Q: The target is the reductase component of 4-hydroxyphenylacetate 3-monooxygenase from Pseudomonadota.

Target sequence: MSARSALALAVEPSEQALAEDFKRAMRRLTSTVSIIATGVDGTRSGMVATAVSSLCTEPPSLLICINRTASLYQPLLANQRFSVNLLDATQSRLVGIFAGQLKGSARFEHGQWESADDLPYLSDAQATLFCSVDARLSYATHEVIVGRVEKSRVNERISPLLWQDGKPAQSCELIH

Starting minibinder: MTTRERLIARLREFGFSRERAEEIADLILAVTDDDAAAAEDELTWFLFNQDDPDARIEELRRRLRRRR

This is the structural model for those sequences.
Amino acid sequence: MSARSALALAVEPSEQALAEDFKRAMRRLTSTVSIIATGVDGTRSGMVATAVSSLCTEPPSLLICINRTASLYQPLLANQRFSVNLLDATQSRLVGIFAGQLKGSARFEHGQWESADDLPYLSDAQATLFCSVDARLSYATHEVIVGRVEKSRVNERISPLLWQDGKPAQSCELIH
Amino acid sequence: MTTRERLIARLREFGFSRERAEEIADLILAVTDDDAAAAEDELTWFLFNQDDPDARIEELRRRLRRRR
């Protein structure tokens, strides 16, 4: 048996290696930590996320990716509206709470949450984007959701909570 | 600081209780064979994939049973 034939038969280890390589590569994609939130009939739902990206400016749009088993998914679809709250570097404690240390609306007892048109938002976040669901695509375990941005709030201080190389981080400007 | 201590400290900073943070860290290290880089990857996916830690803990335990 040639070396090429033996290598072709070793599928399982190479599939595991690719998955590990993918995760390693994704650590180089630094992103802002966000909380995505919505509300239905007075009940607030929200979860921490990093899968948030601008999409286009005309119309102002972003996308988010949500696991369909996440507690946020059904309320978000029911409301068709959500907020994207980009966290401040000082808000790292909210990560665990909104990753599920607490369940349901109890999460919102932590952080400075307010409402705008019945949509919860984090008032001291780096920014909040108030969105309506405009399009969706199911892929594997996740839903890609296009959010049409209808209103935004921006903190003048730039101090984002980043996820960098598998760790929380903060930003600084490049020195020229 | 050991990888375990670093994982626990990070989970505690994020608001997990010490008991929960130790449980999560120990499971992550077990499924990654104490590989520090792989453990950091696993923690990232633990935090951001879905918001039910009990389900994610059970998934990690299931992976260990399959590996022995």

A: Every structure and outcome here is computed, and none is measured.

Q: Could lysine in place of the binder's Asp41, with tyrosine in place of Asp51, give a tighter predicted hold?

A: No, a far looser one. Asp41, in the binder's third helix, forms a salt bridge with the target's Arg27. Asp51, in the following loop, pairs with the target's Arg107 and hydrogen-bonds to its Ser71. The variant has no reliable placement. Both substitutions remove a negative charge facing an arginine, so either could be responsible.

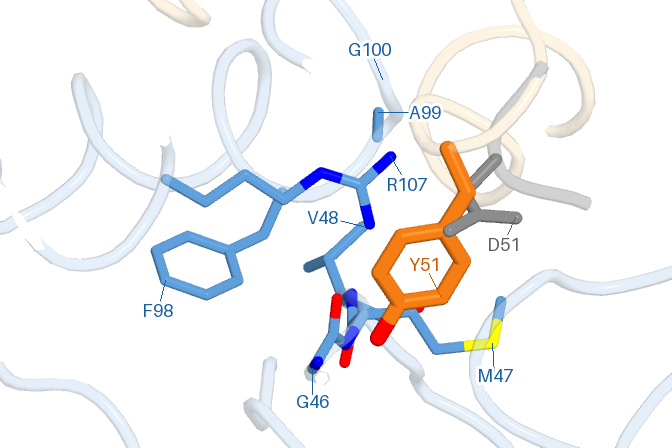
Tyrosine (orange) in place of Asp51 (gray), overlaid on the parent's pose near the target's Met47, Ala99 and Arg107 (blue). These views use one predicted model apiece and draw its polar contacts as dashes; a bond that most other predictions lack is treated as absent in the text.

Q: Is the interaction likely to be reinforced by glutamate in place of the binder's Asn49?

A: Yes, likely reinforced. Both versions of this loop residue hydrogen-bond through their backbone to the target's Asn67, so the contacts don't explain the gain. This design becomes the parent.

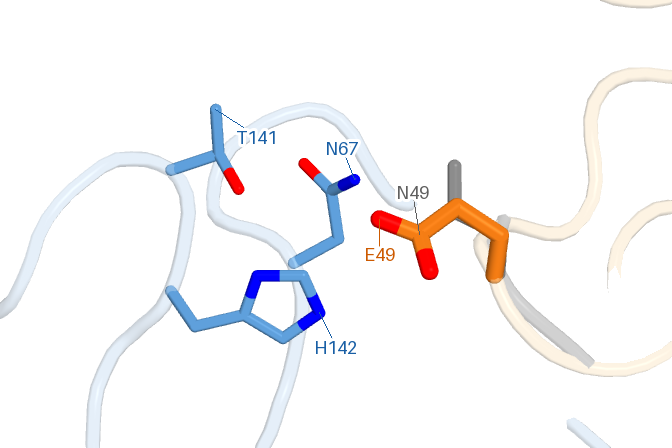
Glutamate in place of Asn49, near the target's Asn67, Thr141 and His142.

Q: Does serine in place of Phe16 render the binder less effective in the prediction?

A: Yes, far less effective. Phe16, in the loop after the first helix, lies against the target's Gly96 and Gln101. Serine makes no lasting contact, and the binder's Phe14 loses its backbone hydrogen bond to Gly96. The ring probably steadies this whole stretch.

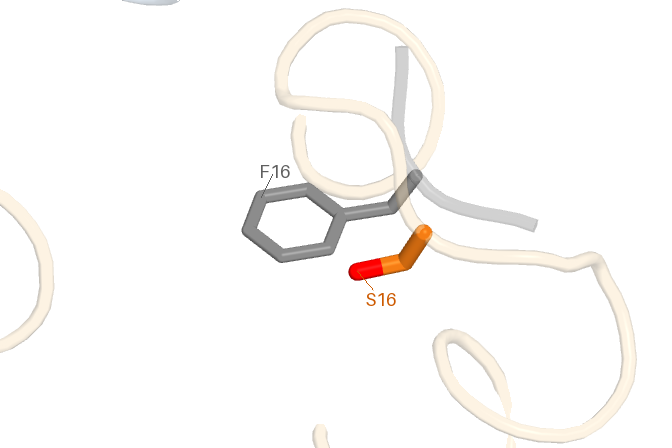
Serine in place of Phe16, with the parent overlaid on the new pose and no target residue close enough to draw.

Q: Does aspartate in place of the binder's Phe14 improve modelled complementarity?

A: No, predicted binding worsens. Phe14, in the first helix, rests on the target's Ser92, Val95, Trp163 and Pro168. Aspartate keeps only Val95 and the backbone bond to Gly96. A short, charged side chain seems a poor match for this largely nonpolar patch.

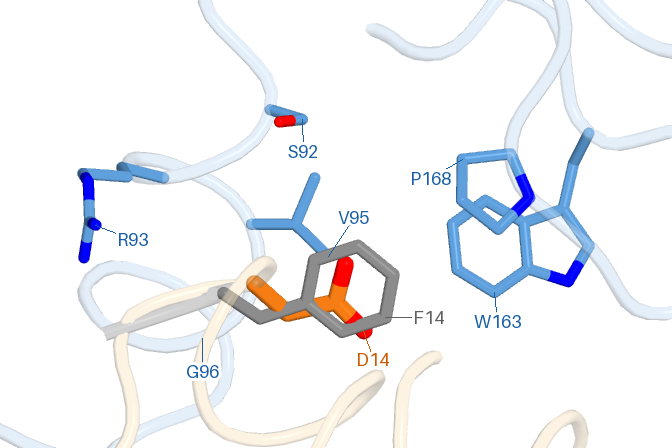
Aspartate in place of Phe14, near the target's Val95, Trp163 and Pro168.

Q: Could leucine in place of the binder's Phe16, with arginine in place of Gln50, tighten the predicted hold?

A: No, it loosens greatly. Leucine loses the ring's contacts with the target's Gly96 and Gln101. Gln50, a loop residue, sits against the target's Asn67, which arginine only grazes. The binder also shifts, bringing its Arg63 near the target's like-charged Lys23. The two substitutions' effects can't be separated.

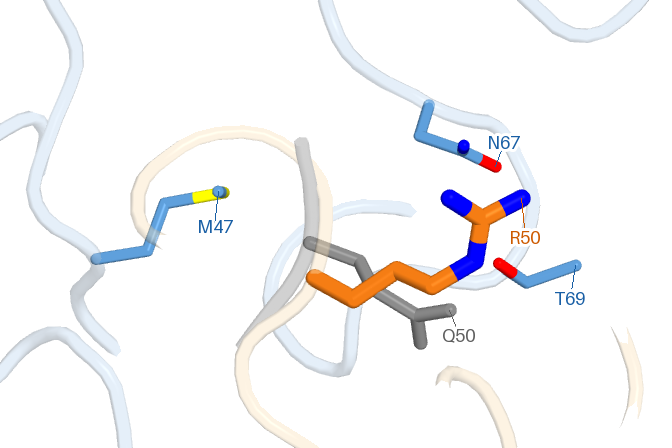
Arginine in place of Gln50, near the target's Met47, Asn67 and Thr69.

Q: Is the interaction likely to be reinforced by tryptophan in place of both Ala37 and Phe48 in the binder's third helix?

A: No, likely badly undermined. Ala37 just brushes the target's Arg27, while Phe48 nestles among the target's Val33, Val48, Ala49, Thr50 and Trp163. The variant finds no dependable pose. A larger ring may overfill that pocket, though position 37 could also be at fault.

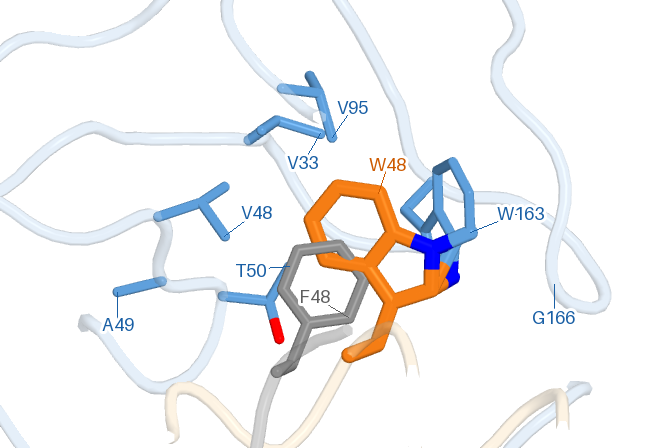
Tryptophan in place of Phe48, near the target's Val33, Val48, Thr50 and Trp163.

Q: Does glutamate in place of Asp51 make the binder less effective in the model?

A: Yes, much less. Aspartate bonds to the target's Ser71 and Arg107 and fits against its Met47 and Ala99. Glutamate instead hydrogen-bonds to the target's Asn67 and His142, and the binder shifts. Since the charge is unchanged, the site appears to need aspartate's shorter reach.

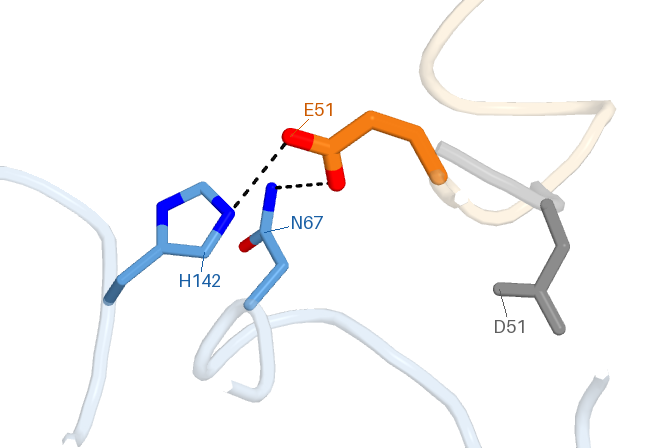
Glutamate in place of Asp51, near the target's Asn67 and His142, with the parent overlaid on the new pose.

Q: Does lysine in place of the binder's Glu49 improve the predicted fit?

A: No, modelled binding worsens sharply. Glutamate makes a backbone bond to the target's Asn67, whereas the lysine variant has no trustworthy placement. With glutamate ahead of asparagine and lysine far behind, negative charge seems preferred here.

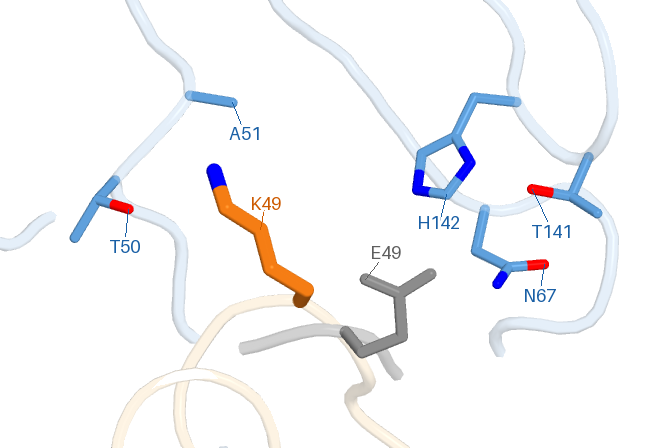
Lysine in place of Glu49, near the target's Asn67, Thr141 and His142.

Q: Could tyrosine in place of Leu47 give the binder a tighter predicted hold?

A: No, a looser one. Leu47, in the third helix, touches the target's Val95 and Trp163. Tyrosine keeps only Trp163, and the binder's Phe16 loses contact with the target's Gly96. The bulkier side chain may disturb the neighboring packing.

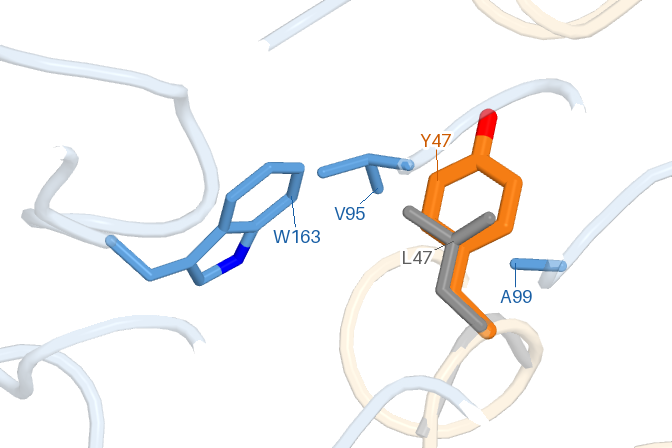
Tyrosine in place of Leu47, near the target's Val95, Ala99 and Trp163.

Q: Is the interaction likely to be reinforced by phenylalanine in place of that same Leu47?

A: No, likely undermined. Phenylalanine gives up the target's Val95 and Trp163 and merely skims its Val48 and Ala99. Both aromatic residues fall short, which points to the ring's size or shape rather than tyrosine's hydroxyl.

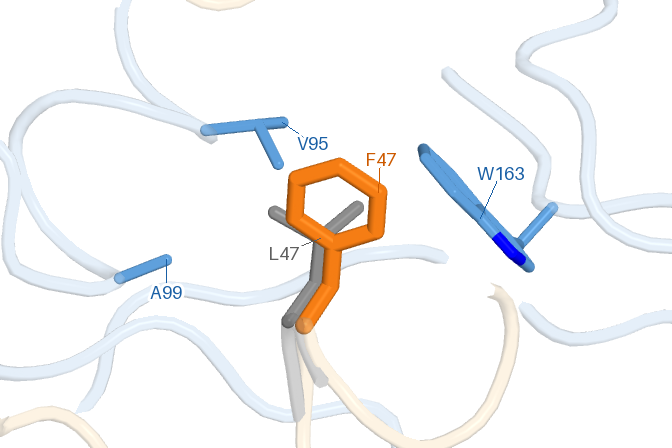
Phenylalanine in place of Leu47, near the target's Val95, Ala99 and Trp163.

Q: Does leucine in place of both Phe14 and Ala38 render the binder less effective, as modelled?

A: No, more effective. Leu14 keeps the target's Ser92, Val95 and Trp163 and the backbone bond to Gly96, dropping Pro168. Position 38, in the third helix, has no lasting target contact before or after. The binder's Ser17 gains a backbone bond to the target's Gln101. Neither substitution can be credited alone, and both enter the parent.

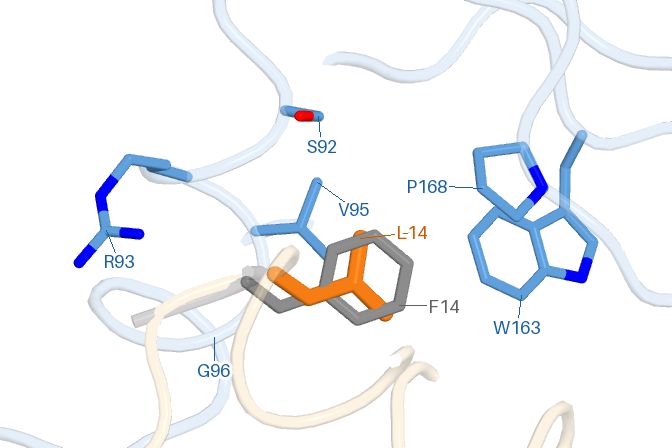
Leucine in place of Phe14, near the target's Ser92, Val95 and Trp163.

Q: Does alanine in place of the binder's Thr44 improve modelled complementarity?

A: No, predicted binding worsens. Thr44, in the third helix, both touches and hydrogen-bonds to the target's Trp163. Alanine keeps the contact but has no hydroxyl, and the lost bond probably explains the decline.

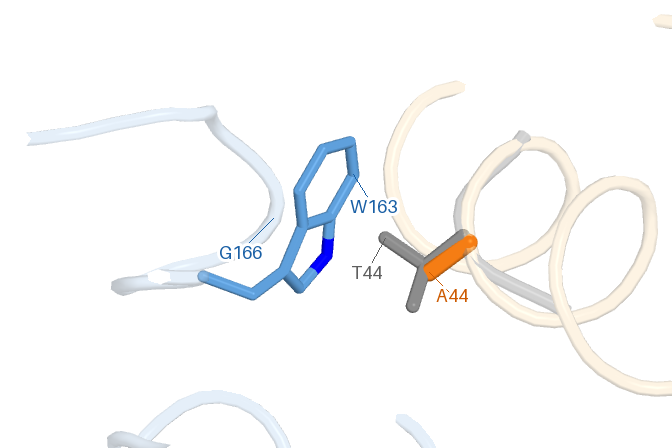
Alanine in place of Thr44, near the target's Trp163 and Gly166.

Q: Could glutamate in place of the binder's Ala37 tighten the predicted hold?

A: No, the hold stays similar. Alanine grazes the target's Arg27, and glutamate bonds to it through the backbone, without a salt bridge. Meanwhile the binder's Gln50 loses contact with the target's Asn67. The parent keeps alanine.

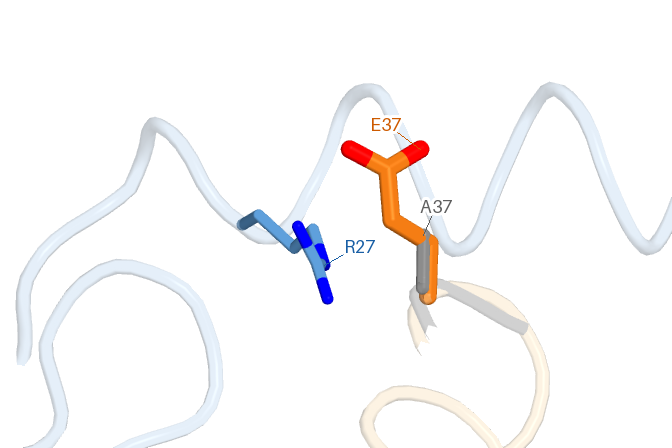
Glutamate in place of Ala37, near the target's Arg27.

Q: Is the interaction likely to be reinforced by aspartate in place of the binder's Glu49?

A: No, likely left about as is. Aspartate keeps the backbone bond to the target's Asn67 and adds side-chain bonds to its Asn67 and His142, but the binder's Glu42 loses a salt bridge with the target's Lys23. Either acid seems to serve, and glutamate stays.

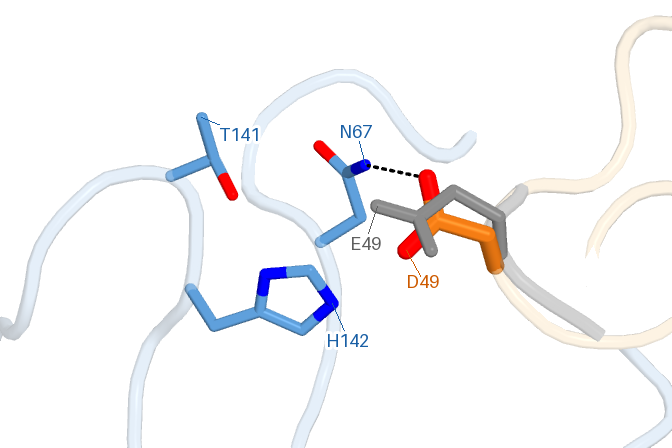
Aspartate in place of Glu49, near the target's Asn67 and His142.

Q: Does lysine in place of Leu38, with tyrosine in place of Leu47, reduce the binder's predicted effectiveness?

A: Yes, greatly. Lys38 pairs with the target's Glu20, where leucine had no steady partner, and Tyr47 touches the target's Val95 as well as Trp163. But the binder's Thr44 loses its bond to Trp163, and its Asp41 stops resting against the target's Lys23 and Arg27. Tyrosine was unfavorable alone in an earlier parent, while lysine's share is unknown.

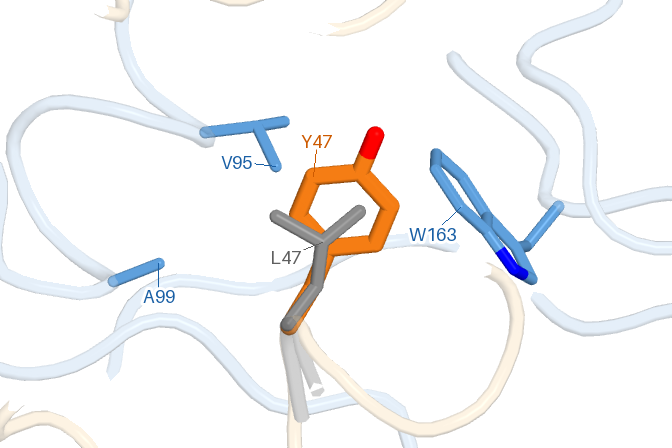
Tyrosine in place of Leu47, near the target's Val95, Ala99 and Trp163.

Q: Does aspartate in place of the binder's Glu40 improve the modelled fit?

A: Yes, predicted binding improves. Glu40, in the third helix, hardly meets the target's Arg27 and Lys167. Aspartate settles against the target's Gly166 and Lys167 and forms a salt bridge with the latter, although the binder's Trp45 loses its contacts. The shorter side chain seems to place the charge better, and it is carried forward.

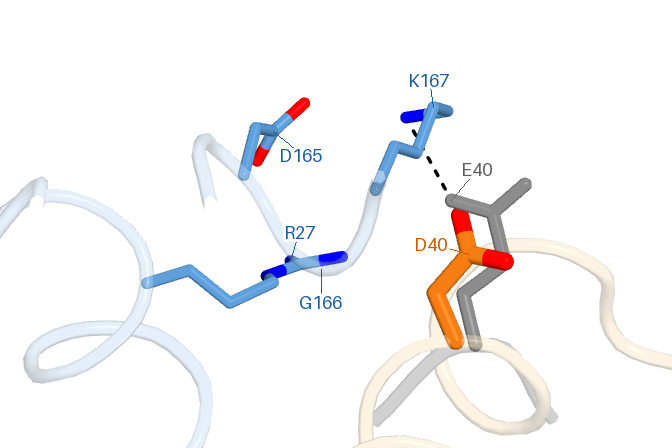
Aspartate in place of Glu40, near the target's Gly166 and Lys167.

Q: Could tyrosine in place of Gln50 give the binder a tighter predicted hold?

A: No, a far looser one. Glutamine lies against the target's Asn67, while tyrosine only brushes its Asn67, Thr69 and Ala99. The binder's Asp51 also loses contact with Ala99. As with arginine, a larger side chain may sit poorly here, though these modest changes don't fully explain the drop.

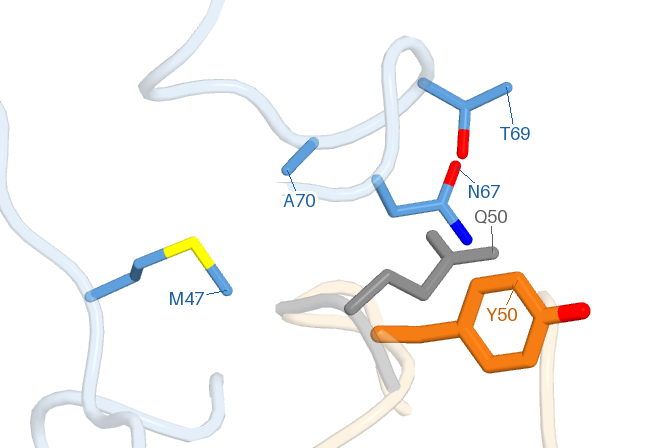
Tyrosine in place of Gln50, near the target's Asn67, Thr69 and Ala70.

Q: Which design is best overall?

A: The one with Leu14, Leu38, Asp40 and Glu49. It is predicted to bind far better than the start, with a confidently modelled interface.

Final sequence: MTTRERLIARLRELGFSRERAEEIADLILAVTDDDAALADDELTWFLFEQDDPDARIEELRRRLRRRR

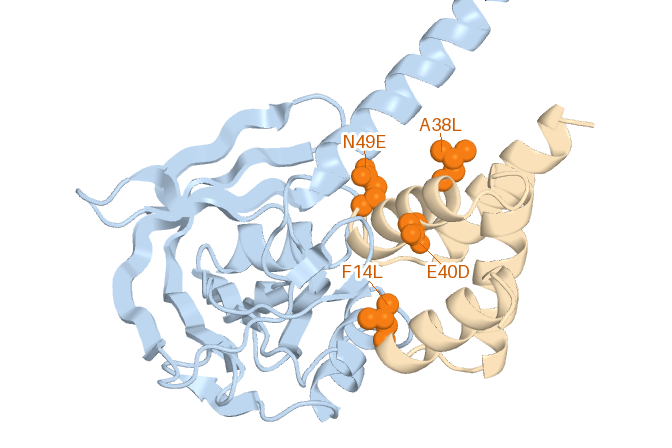
The final complex, with the target pale blue, the binder pale orange and the substituted side chains as orange spheres.

Q: What does this target want from a binder?

A: The predictions favor a nonpolar center around the target's Val95 and Trp163, met by the binder's Leu14, Leu47 and Phe48, with Thr44 supplying a hydrogen bond to Trp163. Beside it, they favor the binder's Phe16 against the target's Gly96 and Gln101.

Around that center they favor well-placed acids: the binder's Asp40, Asp41 and Asp51 facing the target's Lys167, Arg27 and Arg107, respectively. Length matters, since aspartate beats glutamate at binder positions 40 and 51, while either serves at 49. Glutamine is preferred at 50.

On the binder, the predictions argue against aspartate at 14, serine at 16, alanine at 44, aromatic rings at 47, lysine at 49 and tyrosine at 50. Lysine at 41 and tryptophan at 48 are also suspect, though each appears only alongside another substitution.